The target is a clan AA aspartic protease from Thermoproteota, or possibly one domain of it. The site considered here combines strands, a short helix and several loops, and it presents both nonpolar and charged side chains.

Target sequence: MSRRSKLRLRYRYEMNGINGEGEQIPDIPVVYLVLESQRARARGPAVVDTGFDGGVYPNIQVVRILKGMRPEKIKNLDHPLYGLVPCEVFRVKASLLDPSSKREVPLGLVNVYTPVEPEFLADEVLIGREVLNKLRLELDGEWVVVECSHARIEE

Starting minibinder, 86 residues: MKNELQKDLIKIFEKFADEVEVEVIEEVEEKNLEMKVEEEEDGDHVIVITSIYGKDGKEILRVRGRVPKENIARFRRVLRMGQIED

Here is the predicted structure of the unmutated complex.
Amino acid sequence: MSRRSKLRLRYRYEMNGINGEGEQIPDIPVVYLVLESQRARARGPAVVDTGFDGGVYPNIQVVRILKGMRPEKIKNLDHPLYGLVPCEVFRVKASLLDPSSKREVPLGLVNVYTPVEPEFLADEVLIGREVLNKLRLELDGEWVVVECSHARIEE
Amino acid sequence: MKNELQKDLIKIFEKFADEVEVEVIEEVEEKNLEMKVEEEEDGDHVIVITSIYGKDGKEILRVRGRVPKENIARFRRVLRMGQIED
Repeated sequence: MSRRSKLRLRYRYEMNGINGEGEQIPDIPVVYLVLESQRARARGPAVVDTGFDGGVYPNIQVVRILKGMRPEKIKNLDHPLYGLVPCEVFRVKASLLDPSSKREVPLGLVNVYTPVEPEFLADEVLIGREVLNKLRLELDGEWVVVECSHARIEE
Repeated sequence: MKNELQKDLIKIFEKFADEVEVEVIEEVEEKNLEMKVEEEEDGDHVIVITSIYGKDGKEILRVRGRVPKENIARFRRVLRMGQIED
């Protein structure tokens, strides 16, 4: 008889503003992420982006915690808006932050895809399929529910 | 020398706001500085004042921006990076 060990996090979808025609932009799925190097931590909202092939796509604040780290490799990302974007790939310790309990739920090492050209940095941090595919993820327009499964004998 | 977090805040305001006023009270090398955000509606805009405080509670930077309402939700989310309790 197997025993389940699951952690369940819940985040509210967030407002994403009004477009230039005065229409409300649909609410966006957001989780809270902690990224940690040997020197620094960055924490804050990350936009759930199932269209992003990578792990984490940084904004400037994330790039600053990578200062002094060596990239694992350089890889081109096929960005839906920018086309091919050359990126330095960094292995970074990541956790999901539970906003209610302040608990950090480890995700292990993730790939941060840092554009070589600074103009391609995002304003907002993205979390993509390299991470999302390891999670059970429910998106219903109001809530983001994330379950992290540990090894299960029967499943 | 220059404080990257203070520079980043100013750049964020410059990206999202129509008008930006910056008052640098003190340059510090500290990290994980405390931030206070105040907002006031102004028609089609929101006036946002962000103050950065040093370890002693002394205000070191104040940035005031006039942010169009279409930008305000993204602006608020971008500002929250690093504001979750340490």

All structures and binding effects are computed, and none of these binders has been made or assayed. The starting design has no reliably predicted position on the target. Each variant is built from the template, the best design up to that point, and compared with it. Mutations are always in the binder.

Taken together, Ala73→Phe and Arg80→Asn appear to be binding-neutral in the prediction. Both lie in the binder's second helix, one adding an aromatic ring and the other removing a positive charge. The binder has no dependable placement before or after, so there are no contacts to interpret. Neither mutation is kept.

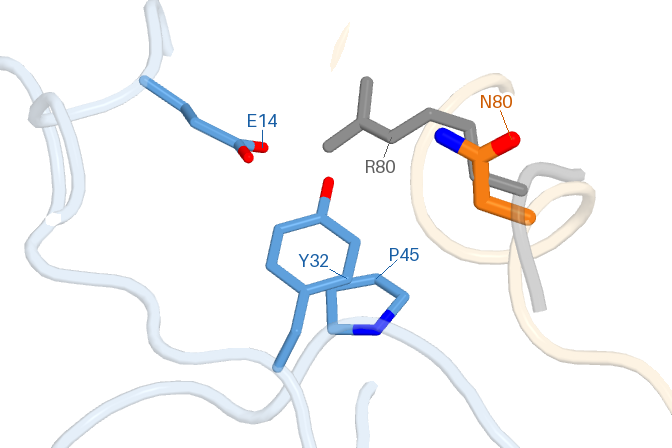
Arg80→Asn with target Glu14, Tyr32 and Pro45; in the close-ups the old side chain is gray, the new one orange and the target's residues blue. Each close-up shows one of several predicted models, with close polar atoms joined by dashes; a bond that most other predictions lack is treated as absent in the text.

The binder is modified through Met81→Trp, and its predicted affinity rises. A defined complex now emerges. From the loop after the second helix, Trp81 packs against target Leu35, the strand from Ala42 to Pro45, Gln61, Val62 and Val125, and it hydrogen-bonds to the backbone of Pro45. The broad, rigid indole probably fills this largely nonpolar pocket as flexible methionine cannot. This variant becomes the template.

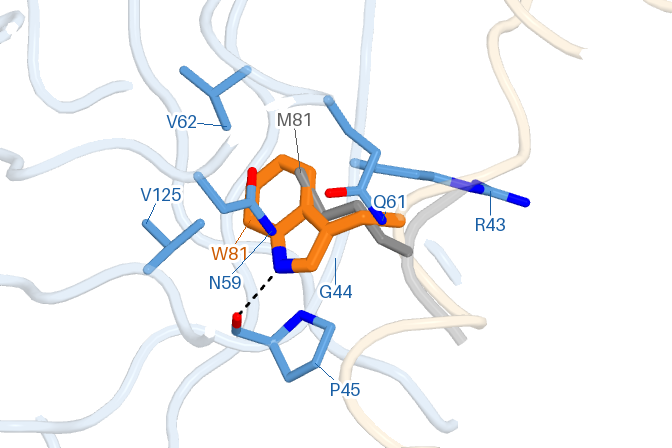
Met81→Trp with target Arg43, Gly44, Pro45, Asn59, Gln61, Val62 and Val125.

Glu85→Ala brings no change in predicted binding. In the binder's last strand, the glutamate only grazes target Arg43, and the alanine only grazes target Arg41, so the side chain seems to contribute little in this template. Small contact gains and losses elsewhere have no evident net effect. Glu85 stays.

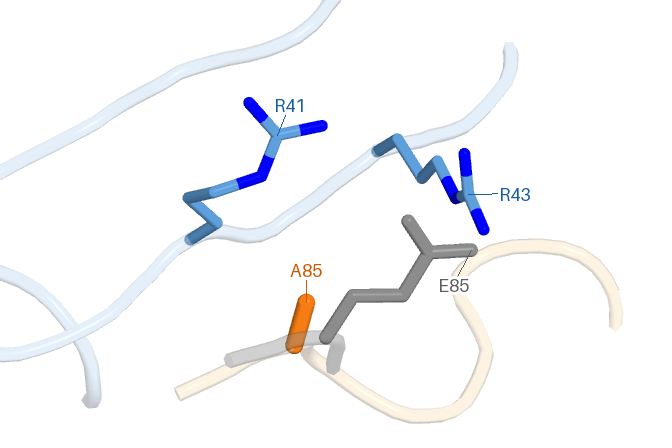
Glu85→Ala with target Arg41 and Arg43.

If the binder undergoes Trp81→Ile, its complex is predicted to form far less readily. The model no longer settles on a position for the binder. Isoleucine is hydrophobic, but it is smaller, branched and unable to donate a side-chain hydrogen bond. Together with the methionine result, this suggests that the pocket needs more than nonpolar character. Trp81 is retained.

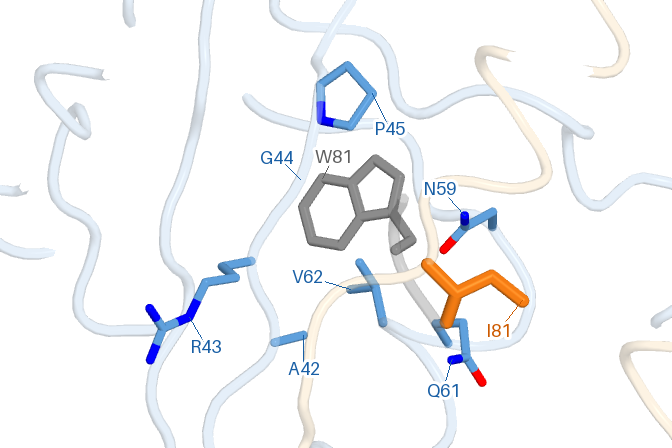
Trp81→Ile with target Ala42, Arg43, Gly44, Pro45, Asn59, Gln61 and Val62.

With Lys15→Ile and Arg77→Pro, computed affinity decreases sharply. In the template, Lys15 of the first helix forms a salt bridge with target Asp123. Arg77 of the second helix pairs with target Glu14 and Glu124, hydrogen-bonds to Asn16 and the Met15 backbone, and packs against Val30 and Pro45. The variant has no reliable placement. Lost charge pairing and a proline that disturbs the helix are both plausible causes, and their effects cannot be separated. Both mutations are discarded.

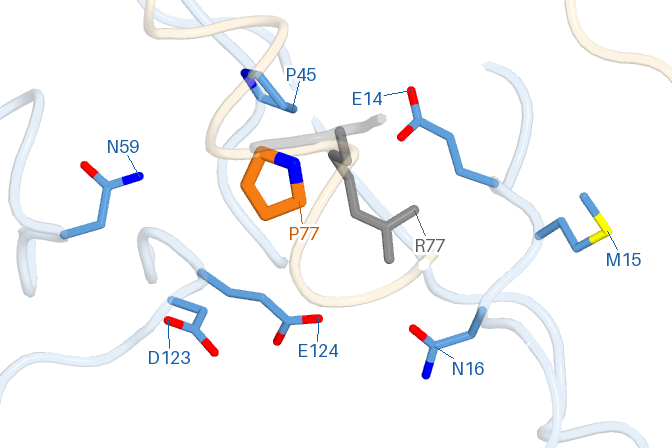
Arg77→Pro with target Glu14, Met15, Asn16, Pro45, Asn59, Asp123 and Glu124.

With Leu5→Ile in place, the binder roughly matches the template in predicted binding. Leu5, early in the first helix, rests against target Arg64, whereas isoleucine makes no persistent contact. That packing therefore appears dispensable. The template is unchanged.

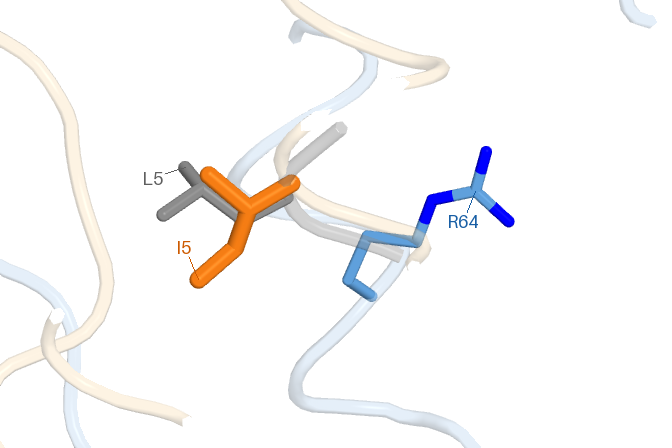
Leu5→Ile with target Arg64.

In combination, Leu5→Ser and Trp81→Asp appear strongly to disfavor binding in the model. The defined complex disappears, and with it the contact between Leu5 and target Arg64 and all the tryptophan's packing. A small, charged aspartate is poorly suited to the pocket, and replacing Trp81 alone has already produced a large decline. Position 81 is thus the likelier cause, although a contribution from the serine cannot be excluded. Neither is carried forward.

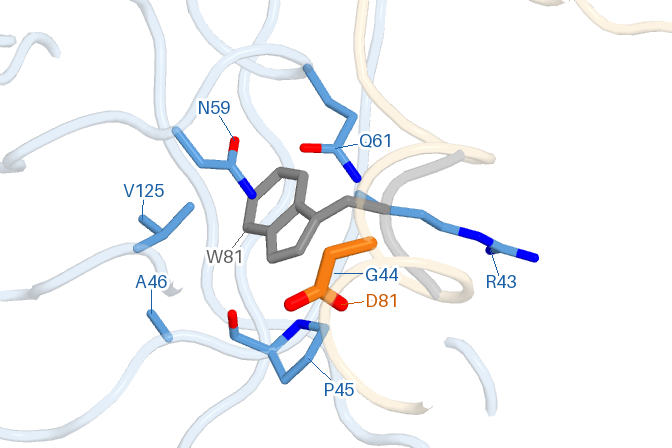
Trp81→Asp, with the variant laid onto the earlier design's pose, and target Arg43, Gly44, Pro45, Ala46, Asn59, Gln61 and Val125.

The binder is altered through Glu70→Gln and Gln83→Ile, and its modelled affinity rises. In the second helix, Glu70 only brushes target Gly17 and Ile18, while Gln70 packs against Ile18. In the last strand, Gln83 makes marginal contact with target Ala42, while Ile83 packs against Ala42, Gln61, Arg64 and Ile65. Isoleucine favors strands and plausibly suits this surface between the target's strand and helix. Binder Asp86 also gains a backbone hydrogen bond with target Arg39, although Trp81 loses contact with target Leu35. The gain belongs to the pair, and both enter the template.

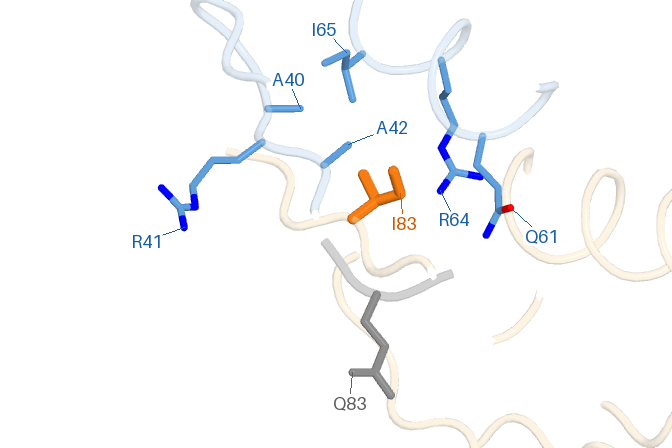
Gln83→Ile with target Ala40, Arg41, Ala42, Gln61, Arg64 and Ile65.

Leu5→Asn with Phe16→Thr is a large predicted regression from the template. Asn5 gains a hydrogen bond to target Arg64, but Thr16 loses the phenylalanine's packing against target Asp123. Binder Ile12, in the same helix, also loses contact with target Ile60 and Gln61, while the second helix mostly gains contacts. Removing the aromatic ring may unseat the first helix, but neither mutation is tested alone. Both are dropped.

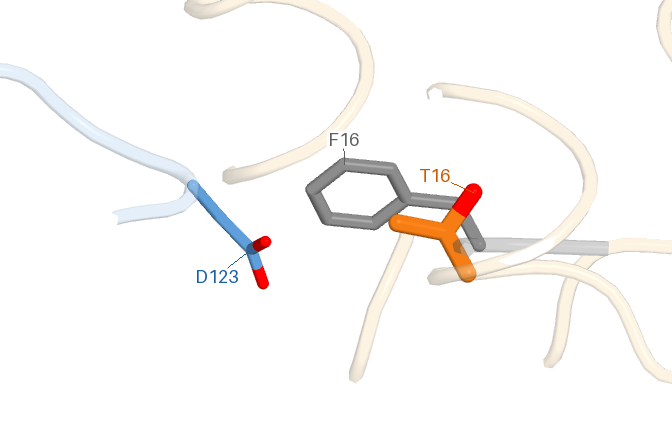
Phe16→Thr with target Asp123.

If the binder undergoes Asp8→Thr and Asp86→Asn, the complex is expected to form more readily. Thr8, in the first helix, gives up the aspartate's salt bridge with target Arg64 but packs against both Arg64 and Ile60. At the C-terminus, Asn86 keeps the backbone hydrogen bond with target Arg39, packs against that residue and adds a hydrogen bond to the Gln38 backbone. Binder Arg77 also gains packing against target Glu14 and Glu124, while Ile83 loses it against target Gln61. The added contacts may outweigh the lost ion pair, though either mutation could be responsible. Both are adopted.

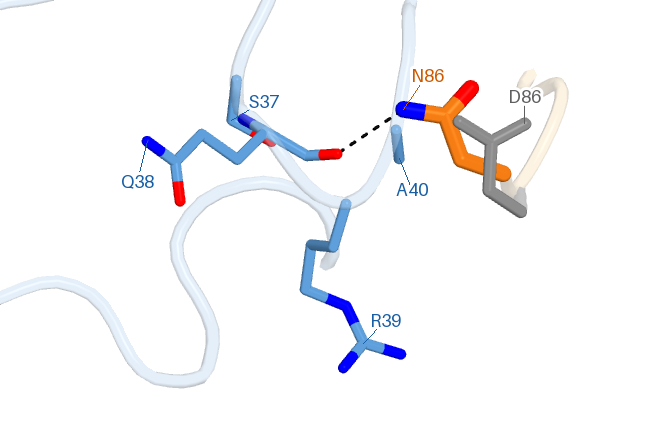
Asp86→Asn with target Ser37, Gln38, Arg39 and Ala40.

With Ile84→Phe, predicted affinity stays about where it is. Both residues form a backbone-to-backbone hydrogen bond with target Arg41, as in paired β-strands. That bond does not involve the side chain, which probably explains why the larger ring adds nothing. Ile84 stays.

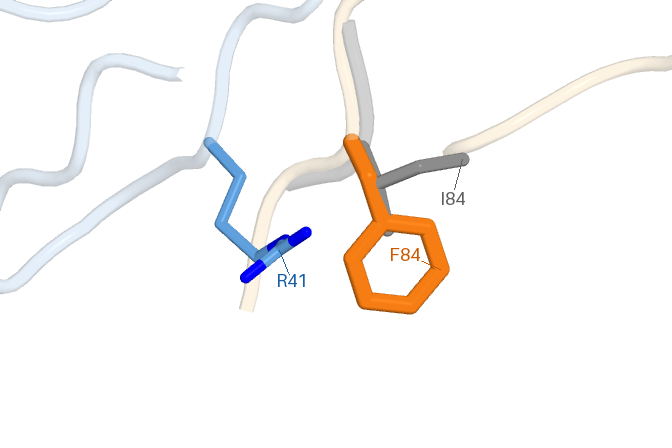
Ile84→Phe with target Arg41.

Carrying Leu5→Gln, the binder is predicted to outperform the template. Both side chains only skim target Arg64, so the local contacts do not explain the gain. Elsewhere, binder Lys69, Gln70 and Ile83 gain packing against target Ile18, Asn19 and Gln61, respectively. Binder Arg77 loses packing against target Glu14, and Glu85 loses a salt bridge with target Arg39. The effect may be an indirect adjustment in how the binder sits. Gln5 joins the template.

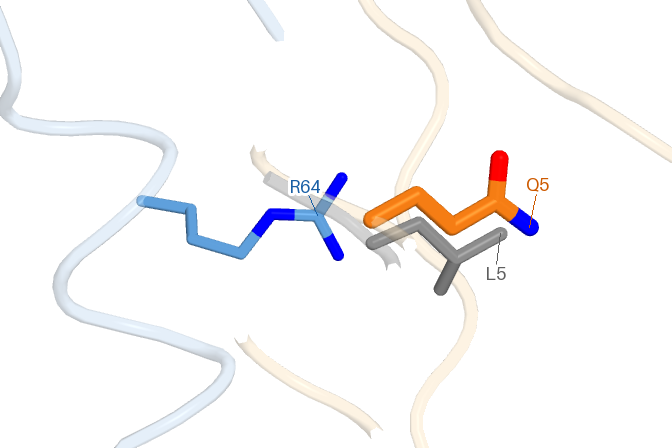
Leu5→Gln with target Arg64.

Taken on its own, Lys11→Gln appears neutral for computed binding. Either side chain packs from the first helix against target Ile60, presumably through its methylene groups, so the charge seems unnecessary. Binder Lys15 and Lys69 lose packing against target Asp123 and Ile18, respectively, without evident cost. Lys11 is retained.

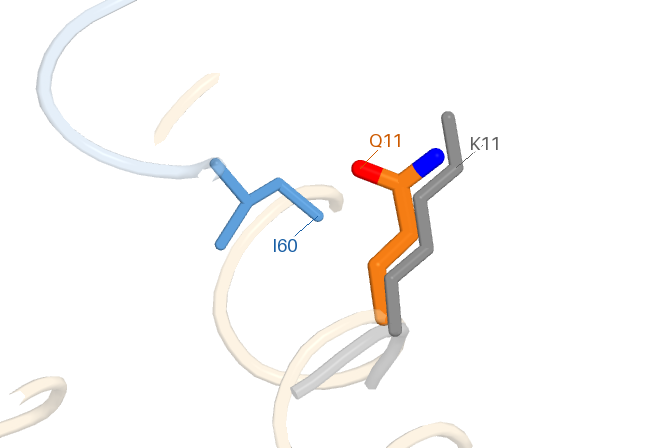
Lys11→Gln with target Ile60.

The binder is changed through Ile84→Lys, and its predicted affinity holds steady. The backbone hydrogen bond with target Arg41 persists, although binder Lys15 loses its packing against target Asp123. Branched, aromatic and charged residues all perform similarly at position 84, consistent with a contact made by the main chain. The template keeps isoleucine.

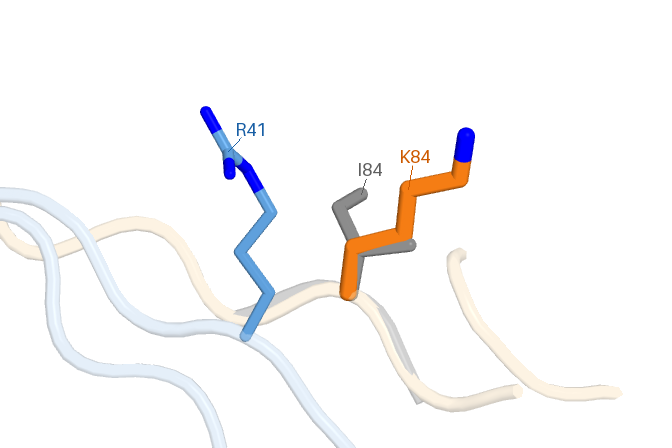
Ile84→Lys with target Arg41.

Lys15→Glu with Glu85→Arg marks a steep decline in modelled binding. Each reverses a charge that forms a salt bridge in the current template. Glu15 now lies close to the like-charged target Asp123, and Arg85 loses the glutamate's pairing with target Arg64 without finding another steady contact. Binder Ile83 also loses packing against target Ala42 and Gln61, and new contacts from Glu4 and Trp81 do not compensate. The earlier tolerance of alanine at position 85 hints that position 15 matters more, but that test involved a different template and no charge reversal. Neither mutation is kept.

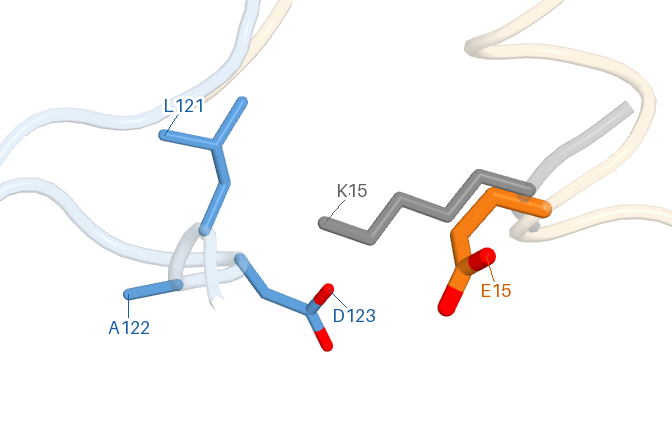
Lys15→Glu with target Leu121, Ala122 and Asp123.

If the binder undergoes Ile83→Thr, the complex is predicted to form less readily. Threonine keeps the contact with target Arg64 but loses those with Ala42, Gln61 and Ile65, and binder Lys69 loses contact with target Ile18. Threonine shares isoleucine's branching but is smaller and polar, so nonpolar bulk seems to be what this position supplies. Ile83 stays.

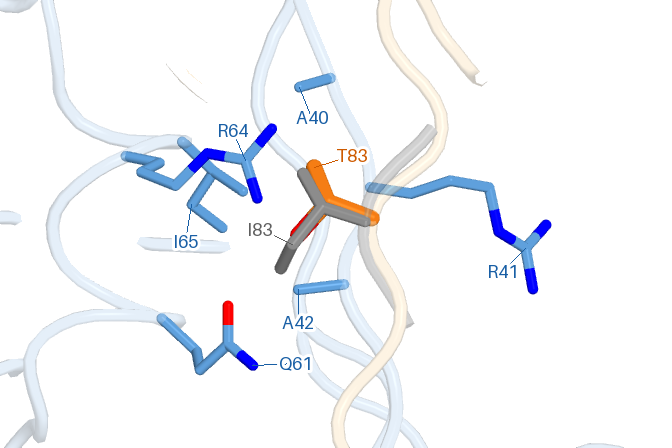
Ile83→Thr with target Ala40, Arg41, Ala42, Gln61, Arg64 and Ile65.

The best design overall carries Leu5→Gln, Asp8→Thr, Glu70→Gln, Met81→Trp, Gln83→Ile and Asp86→Asn. Its predicted binding is far better than that of the starting design, and its interface is modelled with confidence.

Final sequence: MKNEQQKTLIKIFEKFADEVEVEVIEEVEEKNLEMKVEEEEDGDHVIVITSIYGKDGKEILRVRGRVPKQNIARFRRVLRWGIIEN

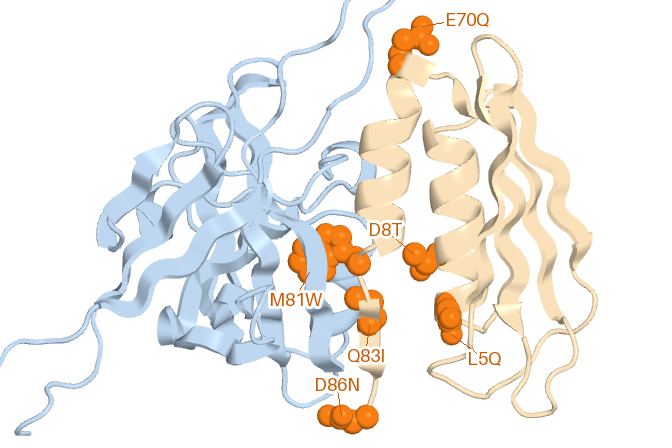
The whole final complex, with the target in pale blue, the binder in pale orange and the side chains that differ from the start as orange spheres.

For this target, the predictions most clearly favor tryptophan at binder position 81, in the pocket lined by target Ala42 to Pro45, Gln61, Val62 and Val125. They also favor a nonpolar residue such as isoleucine at position 83, against target Ala42 and Ile65. Binder Gly82, Ile84 and Asn86 pair through their backbones with target Arg43, Arg41 and Arg39, and the side chain at position 84 can vary.

The modelled helices meet the target's acidic residues with positive charge: binder Lys15 and Arg74 pair with Asp123, Arg77 with Glu14 and Glu124, and Arg80 with Glu14. Binder Glu4 and Glu85 pair in turn with target Lys67 and Arg64. Binder Thr8, Lys11 and Ile12 cover target Ile60, and Phe16 rests on target Asp123. Glutamine is favored at position 5 for reasons that remain unclear, while the uncharged residues at 8, 70 and 86 are supported only as parts of paired mutations.

The predictions argue against replacing Trp81 with a smaller residue or Ile83 with a small polar one. On the less specific evidence of double mutants, they also argue against removing or reversing the charge of Lys15, reversing that of Glu85, shrinking Phe16 and placing proline at position 77.